# Mutating a minibinder against the aspartate carbamoyltransferase regulatory chain

Target sequence: MNERDESEDTGDGESSEESAHELRISKIRNGTVIDHIAGGHAPDVLAILGIDSATDEVVSVGMNVPSDRLGYKDVVKIEGRELSQDEVEVISLVAPAASINIIREYDVIEKNRVERPSTVEGVLSCPNRNCITTADEPVATRFEVLDDGVRCLYCGTIIRRRLTDHIDV

Starting binder sequence: MRREVKVYRSPNFQESILEILEFIKETGLVWFIEIKMKIKTAIVSVSPEEPGKIELIERALYIVEIVNKVN

A model of the two together, with the target as the first chain:
Amino acid sequence: MNERDESEDTGDGESSEESAHELRISKIRNGTVIDHIAGGHAPDVLAILGIDSATDEVVSVGMNVPSDRLGYKDVVKIEGRELSQDEVEVISLVAPAASINIIREYDVIEKNRVERPSTVEGVLSCPNRNCITTADEPVATRFEVLDDGVRCLYCGTIIRRRLTDHIDV
Amino acid sequence: MRREVKVYRSPNFQESILEILEFIKETGLVWFIEIKMKIKTAIVSVSPEEPGKIELIERALYIVEIVNKVN
């Protein structure tokens, strides 16, 4: 629930049915809300974040929620975690329309749309067994971001699908 | 419809959750999932907005239970 007399930016103008769906994803006191994930990509986002049973986090997911901008969207809320720049960067690869909302004491203190970088470094592994980055050498990976994938800057290998299988943080 | 699903406390916890979400993604239904990671419990809700989808919803919830038992 909004501390002020107005609702949050989420849910404005929604039907009573959509308001009921919103109630099932509770407000969080501190953490991150990732909104406007294109429908079907919440699993990719969660794989990037690593939903580890060793943490106190509560994770809430809305899937296939109607959206004026996207037709359908997914929403992920993570209580108790503020995302790192590297996490946001990789999320931008699978959810380029997403908004990252940082919540502290029930207030949105920061709200940014993700921006896809031109390159990513140290966050993906290369699938080419002949790449210098897969040897015993301590060489950080570097990938160029393409329209529909990433290209290794060392060996030229392109990853277009199942990007989450290649995350190496 | 709403169901509480205990996700196994095993090395497969994360894999079990992701498998459930991949299944849910394929249903095309509106789902809400709350995952309490410390106690390995998920509350799964699905919107039965169309009467003809009740059987699909029941089957989807049953598959979530099967994935949970395998892990």
């Amino acid at each position: 629930m909004n501390e002020r007399d107005e609702s949050e930016d989420t849910g404005d103008g929604e039907s009573s049915e959509e308001s009921a769906h919103e109630l099932r994803i509770s407000k969080i006191r501190n953490g991150t809300v990732i909104d406007h994930i294109a429908g079907g990509h919440a699993p990719d986002v969660l794989a990037i974040l690593g939903i580890d049973s060793a943490t106190d986090e509560v994770v809430s997911v809305g899937m296939n929620v109607p959206s004026d901008r996207l037709g359908y969207k997914d929403v992920v809320k993570i209580e108790g975690r503020e995302l790192s720049q590297d996490e946001v960067e990789v999320i931008s690869l699978v959810a380029p329309a997403a908004s990252i909302n940082i919540i502290r004491e029930y207030d949105v203190i920061e709200k940014n749309r993700v921006e896809r970088p031109s390159t990513v470094e140290g966050v993906l592994s290369c699938p080419n067994r002949n790449c210098i980055t897969t040897a015993d050498e301590p060489v950080a990976t570097r990938f160029e971001v393409l329209d529909d994938g990433v290209r290794c800057l060392y060996c030229g290998t392109i990853i277009r699908r199942r990007l989450t299988d290649h995350i190496d943080v | 419809m709403r169901r509480e699903v205990k996700v196994y406390r095993s090395p497969n916890f994360q894999e079990s959750i992701l498998e459930i979400l991949e299944f849910i993604k394929e249903t095309g239904l509106v789902w809400f999932i709350e995952i309490k990671m410390k106690i390995k419990t998920a509350i799964v809700s699905v919107s039965p907005e169309e009467p003809g989808k009740i059987e699909l919803i029941e089957r989807a919830l049953y598959i979530v239970e099967i994935v949970n038992k395998v892990n």

All structures here, and all gains or losses in binding, are computed rather than measured.

## The paired strand and the first helix

Q: The starting design is the first reference, meaning the best design so far. Its Trp31, in strand 2, shares a backbone hydrogen bond with target Met63. Does mutating Trp31 to Ile improve or worsen predicted binding?

A: It worsens it, so Trp31 stays. Ile31 keeps the bond, but binder Ile33 loses its packing against target Val61 and Met63, and binder Met37 its backbone bond to target Glu57. Tryptophan may help seat the whole strand.

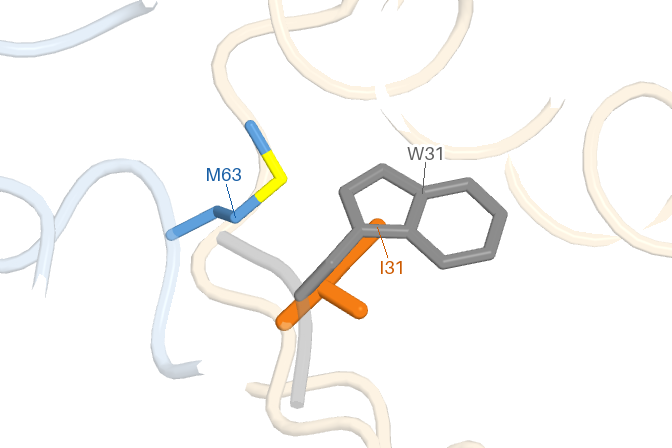
Trp31 to Ile, with the old side chain in gray, the new one in orange and target Met63 in blue. Throughout, dashed lines are the polar contacts of just the one model drawn; the description keeps to bonds found in a majority of the models.

Q: Binder Lys25, in helix 1, rests against target Gly40, and the backbone of binder Leu29 hydrogen-bonds to target Asn64. After Lys25 to Leu and Leu29 to Tyr, how does the binder compare with the reference?

A: It is predicted to bind far worse, and neither mutation is kept. No reliable bound structure emerges, and the trial cannot separate their effects.

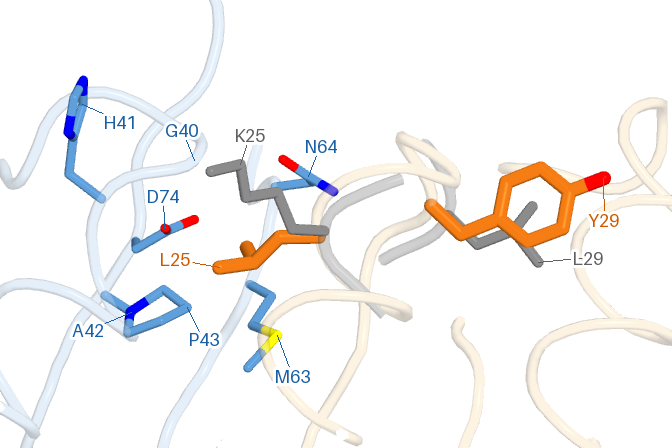
Lys25 to Leu and Leu29 to Tyr, near target Gly40, Pro43, Met63 and Asn64.

Q: Binder Leu21, also in helix 1, lies against target Pro43 and Met63. If we mutate Leu21 to Pro, should we expect improvement?

A: No, expect a steep decline; leucine stays. The binder's placement becomes uncertain. Proline lacks the backbone NH that a helix uses, so it probably distorts the helix while removing a hydrophobic contact.

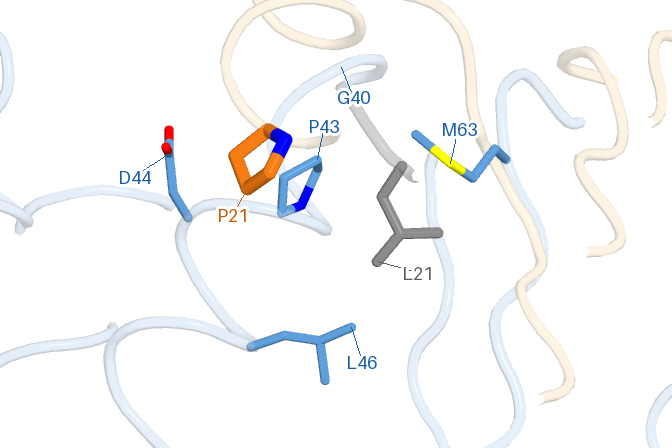
Leu21 to Pro, overlaid on the reference pose near target Pro43, Leu46 and Met63.

## Side chains along strand 2

Q: Binder Met37 touches target Ile51, Asp52 and Glu57, and pairs with the backbone of Glu57. Judge the Met37 to Val variant: does predicted binding drop?

A: Yes, sharply, and the reference stands. The complex cannot be modelled with confidence. Short, branched valine probably cannot span the surface that methionine covers.

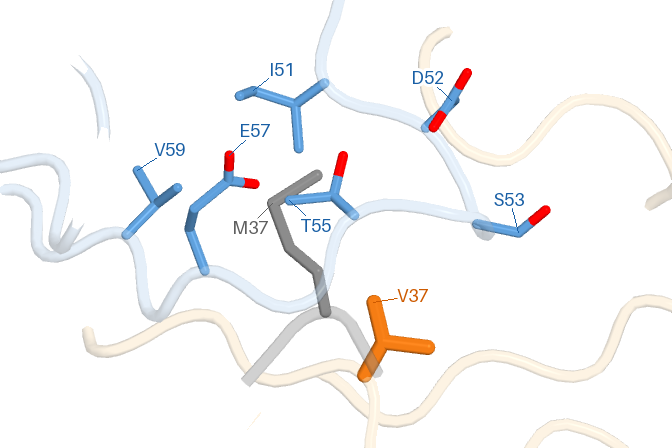
Met37 to Val, beside target Ile51, Asp52, Glu57 and Val59.

Q: Binder Phe32 contacts target His21, Arg24, Ile25 and Gly62. Binder Ile33 pairs with the backbone of target Val61 and leans on Val61 and Met63. Is a variant with Phe32 to Arg and Ile33 to Leu worse than the reference?

A: Yes, it is predicted to be much worse, and both mutations are dropped. There is no dependable pose to inspect. Arginine might be repelled by target Arg24, and leucine favors strands less than isoleucine does, but neither effect is isolated.

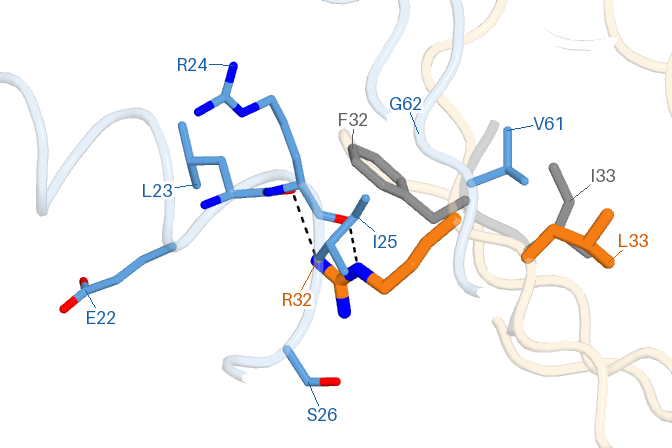
Phe32 to Arg and Ile33 to Leu, with target Arg24, Ile25, Val61 and Gly62.

Q: Binder Ile33 and Met37 meet the target strand at Val61 and Glu57, respectively. Do Ile33 to Tyr and Met37 to Tyr together make a weaker or stronger partner?

A: Far weaker, the prediction suggests, so neither is adopted. The binder finds no convincing position. The bulky rings may crowd the paired strands, though either alone could be responsible.

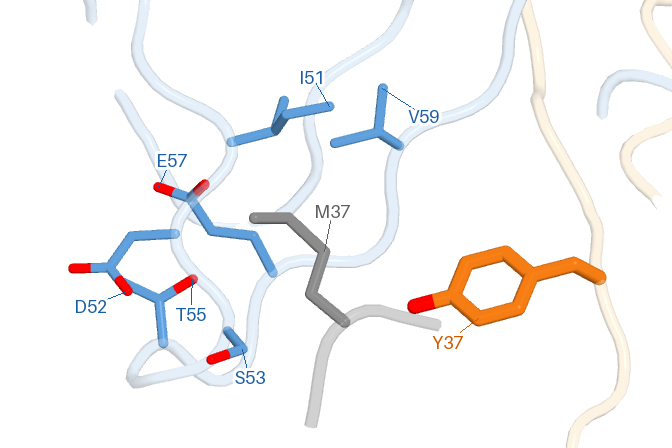
Met37 to Tyr, overlaid on the reference pose near target Ile51, Glu57 and Val59.

Q: Binder Glu34 lies against target Val58. Does Glu34 to Ile improve or worsen predicted binding?

A: It worsens it greatly, and Glu34 stays. The bound arrangement is unresolved. Despite the neighboring valine, this site may prefer a polar side chain, since target Ser26 and Ser60 are also nearby.

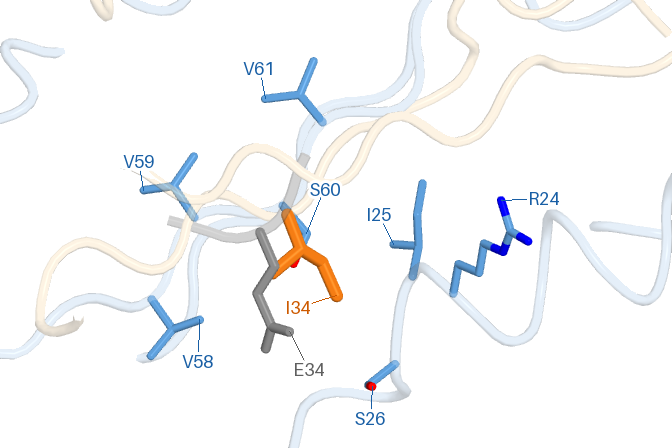
Glu34 to Ile, overlaid on the reference pose near target Ser26, Val58 and Ser60.

## Around the target's loops and strand ends

Q: Binder Ser47, in strand 3, only grazes target His21. After Ser47 to Arg, how does the binder compare with the reference?

A: Its computed binding is far worse, so serine remains. Arg47 merely brushes target Glu22, while binder Arg2 now sits near target Arg24. Repulsion between these positive charges may contribute, though the contacts hardly explain so large a loss.

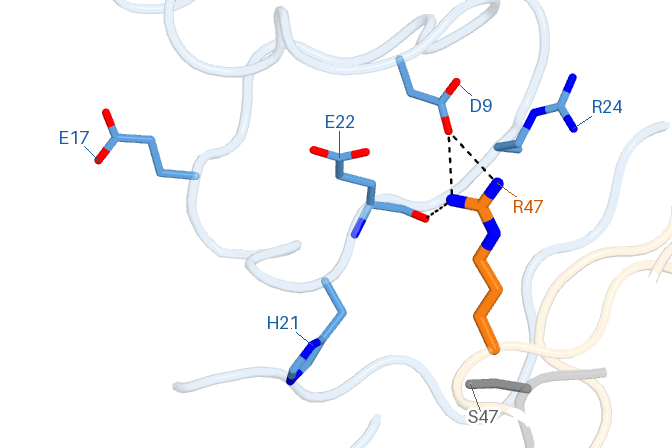
Ser47 to Arg, with target Glu17, His21, Glu22 and Arg24.

Q: Binder Phe13 makes glancing contact with target Ile51, and binder Glu49 sits near the similarly charged target Glu17. If we introduce Phe13 to Gln and Glu49 to His, should we expect improvement?

A: No, expect a large decline; both are discarded. No trustworthy complex is available to explain it. Any relief of charge repulsion is apparently outweighed, and the cost could come from either mutation.

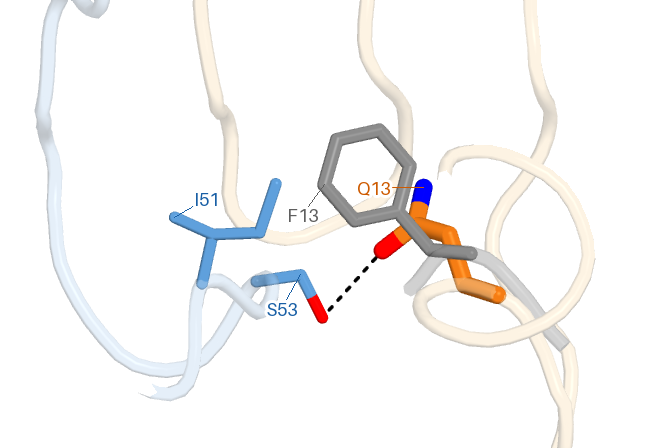
Phe13 to Gln, near target Ile51 and Ser53.

Q: The ring of binder Phe32 sits among target His21, Arg24, Ile25 and Gly62. Judge Phe32 to Val: does predicted binding drop?

A: Yes, it drops, and the reference is unchanged. Val32 touches target Leu23 and Ile25. New hydrogen bonds link the backbones of binder Ile24 and Lys38 to target Asn64 and Thr55, respectively, but do not compensate. Valine may give up the ring's contacts while offering nothing to the charged target Arg24.

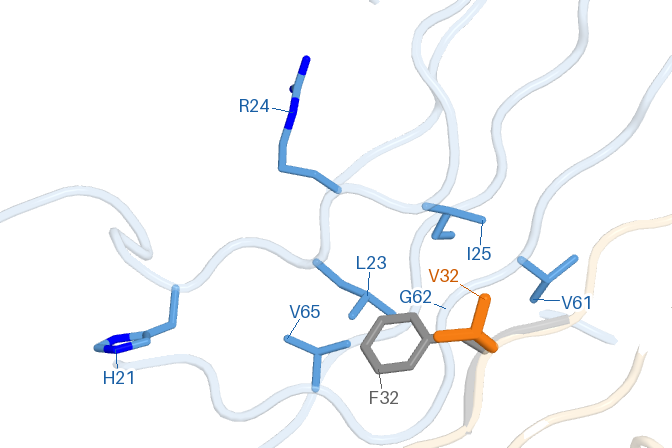
Phe32 to Val, with target His21, Leu23, Arg24 and Ile25.

Q: Binder Gly28, in the loop after helix 1, lies just within reach of target Asn64. Is the Gly28 to Gln variant worse than the reference?

A: Yes, its predicted binding is far worse, so glycine stays. The modelled placement is unreliable. The loop may need backbone angles that glycine adopts easily and glutamine does not.

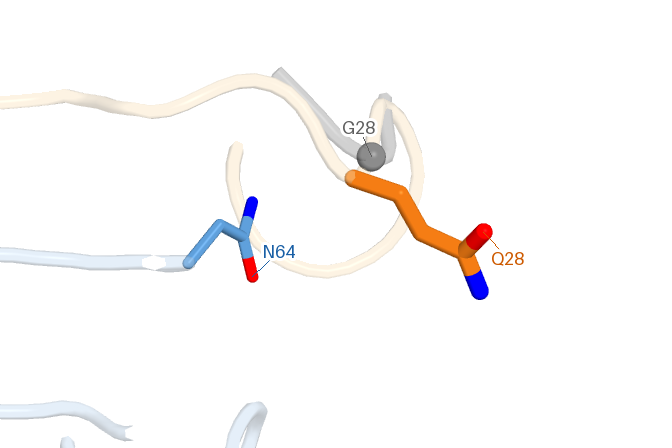
Gly28 to Gln, beside target Asn64.

Q: Binder Lys25 meets the target at Gly40. Does Lys25 to Ile, on its own, make a weaker or stronger partner?

A: Much weaker, by prediction, and lysine is retained. No clear binding mode appears. Both trials that put a branched hydrophobic residue here fare badly, suggesting that lysine's flexibility or charge matters.

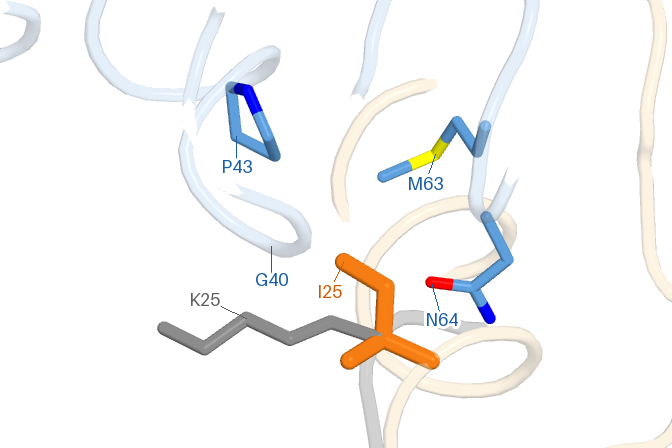
Lys25 to Ile, near target Gly40, Pro43, Met63 and Asn64.

Q: Binder Phe13 skims target Ile51, while binder Met37 covers target Ile51, Asp52 and Glu57. Does combining Phe13 to Gly with Met37 to Ser improve or worsen predicted binding?

A: It worsens it severely, and neither carries forward. Gly13 has no lasting contact, while Ser37 touches target Thr55 and hydrogen-bonds to the backbones of Thr55 and Asp56. Binder Gln14 and Ile17 lose their packing against target Ile51, and binder Phe32 leaves target Gly62. The new bonds probably cannot replace the burial of Ile51, although glycine may also loosen the helix.

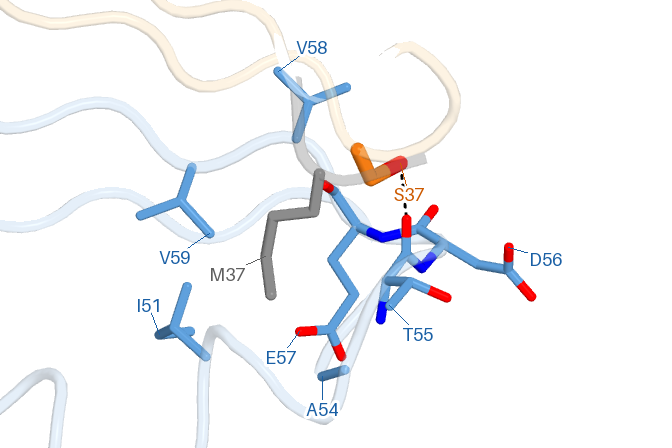
Met37 to Ser, with target Ile51, Thr55, Asp56 and Glu57.

## The middle of strand 2 and the helices

Q: Binder Glu34 rests on target Val58, while binder Ile54, in helix 2, has no consistent target contact. After Glu34 to Asp and Ile54 to Glu, how does the binder compare with the reference?

A: It is predicted to bind better and becomes the reference, with both mutations. Asp34 hydrogen-bonds to target Ser60, although binder Ile17 loses contact with target Ile51. The shorter acid may position its carboxylate well for the serine hydroxyl, a bond that isoleucine's side chain cannot make. Glu54 stays clear of the target, but an indirect contribution cannot be excluded.

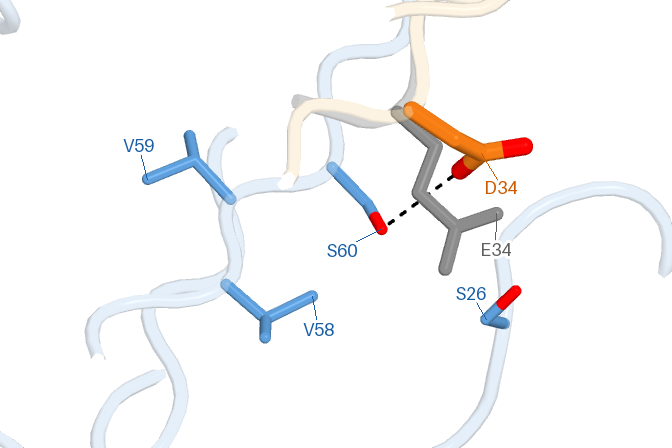
Glu34 to Asp, with target Ser26, Val58, Val59 and Ser60.

Q: Binder Ile20, in helix 1, makes no sustained contact with the target. If we mutate Ile20 to Met, should we expect improvement?

A: No, expect a large decline; isoleucine stays. Met20 does not engage the target either, yet the binder changes position. Direct contacts do not explain this, but altered packing within the binder might.

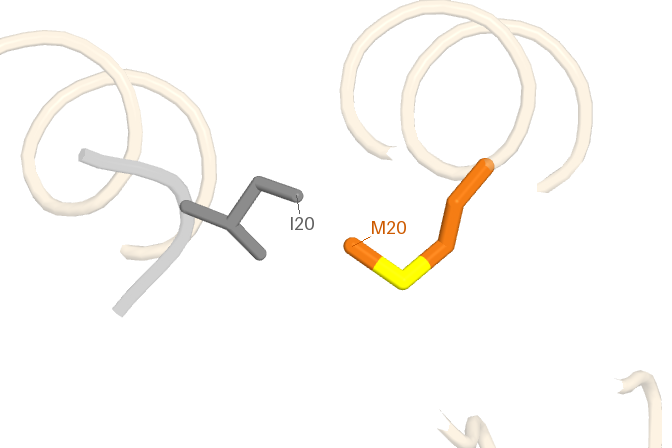
Ile20 to Met, with the old binder overlaid on the new pose and no target residue near enough to draw.

Q: Binder Phe32 still contacts target His21, Arg24, Ile25 and Gly62. Judge Phe32 to Asp: does predicted binding drop?

A: No, it climbs, and this variant becomes the reference. Of those partners, Asp32 keeps only Ile25. Elsewhere, binder Arg9 gains hydrogen bonds to the target backbone at Ile51, Asp52 and Ala54, and binder Glu22 moves away from the like charge of target Asp44. Binder Met37 and Lys38 lose packing against target Asp52 and Asp56, respectively.

An acid may suit the surroundings of target Arg24 better than valine or arginine does, although no salt bridge appears there and those trials use an earlier reference. The gain may also come from the distant adjustments.

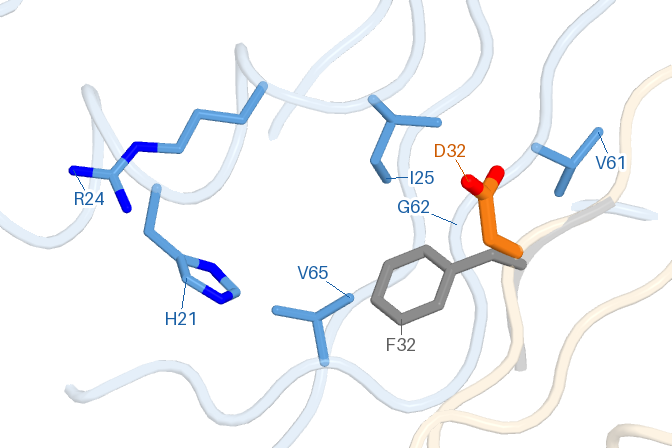
Phe32 to Asp, with target His21, Arg24, Ile25 and Gly62.

## The contacts at target Thr55 and Pro43

Q: Binder Ile39, in the loop after strand 2, leans on target Thr55. Is the Ile39 to Gly variant worse than the reference?

A: No, it is predicted to be about equivalent, and the reference keeps Ile39. Gly39 just grazes target Asp56. Binder Gln14 loses its hydrogen bond to the backbone of target Asp52, and binder Met37 loses its backbone bond to target Asp56 and its contact with Val59. These losses seem tolerable here.

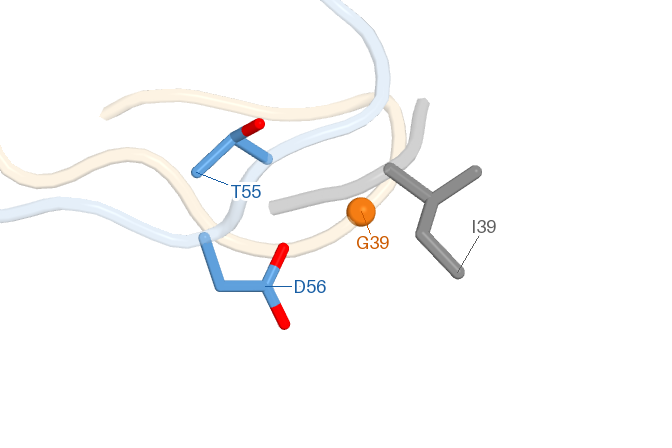
Ile39 to Gly, beside target Thr55 and Asp56.

Q: In the reference, binder Leu21 nestles among target Pro43, Leu46 and Met63. Does Leu21 to Tyr make a weaker or stronger partner?

A: Far weaker, according to the prediction, so leucine remains. The variant has no well-defined place on the target. Tyrosine is probably too large, and its tip too polar, for this patch. Together with the proline result, this suggests a need for a medium-sized, helix-friendly hydrophobic residue.

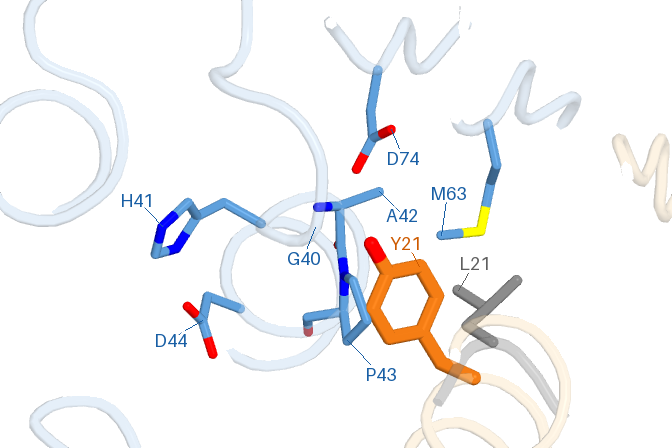
Leu21 to Tyr, overlaid on the reference pose near target Gly40, Pro43 and Met63.

## The whole interface

The best design in the series carries Phe32 to Asp, Glu34 to Asp and Ile54 to Glu. It ranks far above the start in predicted binding, and its interface is modelled with confidence.

Final binder sequence: MRREVKVYRSPNFQESILEILEFIKETGLVWDIDIKMKIKTAIVSVSPEEPGKEELIERALYIVEIVNKVN

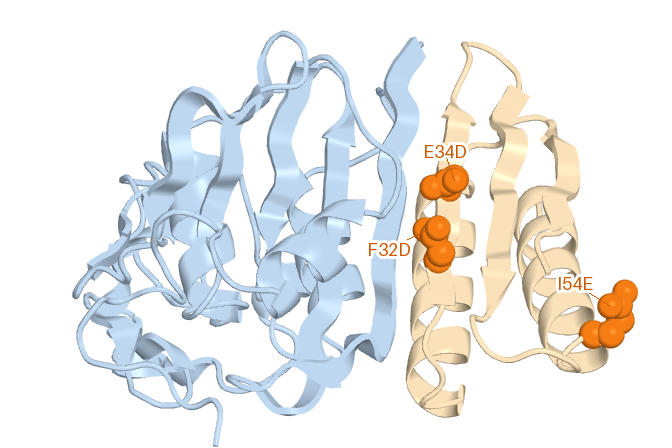
The whole final complex, with the target in pale blue, the binder in pale orange and side chains that differ from the start as orange spheres.

The predictions favor a binder that pairs a strand with the target's own. The backbones of binder Trp31, Ile33, Ile35 and Met37 bond to target Met63, Val61, Val59 and Glu57, respectively. Along this binder strand, tryptophan is preferred to isoleucine at 31, and long, flexible methionine suits 37, where it reaches target Ile51. Aspartate is favored at 32, beside target Ile25, and at 34, facing target Ser60, though the latter is tested only alongside Glu54.

Beside the strand, the favored binder sets Leu21 into the hydrophobic patch of target Pro43, Leu46 and Met63, and keeps its own Lys25 and Gly28. Its polar Arg9 and Gln14 hold the backbone of the target loop around Ile51, and its Lys38 forms a salt bridge with target Asp56, although no trial mutates these residues. The side chain at binder position 39 appears dispensable.

The predictions argue against proline or tyrosine at binder position 21, valine at 32 or 37, isoleucine at 25 or 34, and glutamine at 28. They also disfavor methionine at 20 and arginine at 47, so a position with little target contact should not be assumed free to change.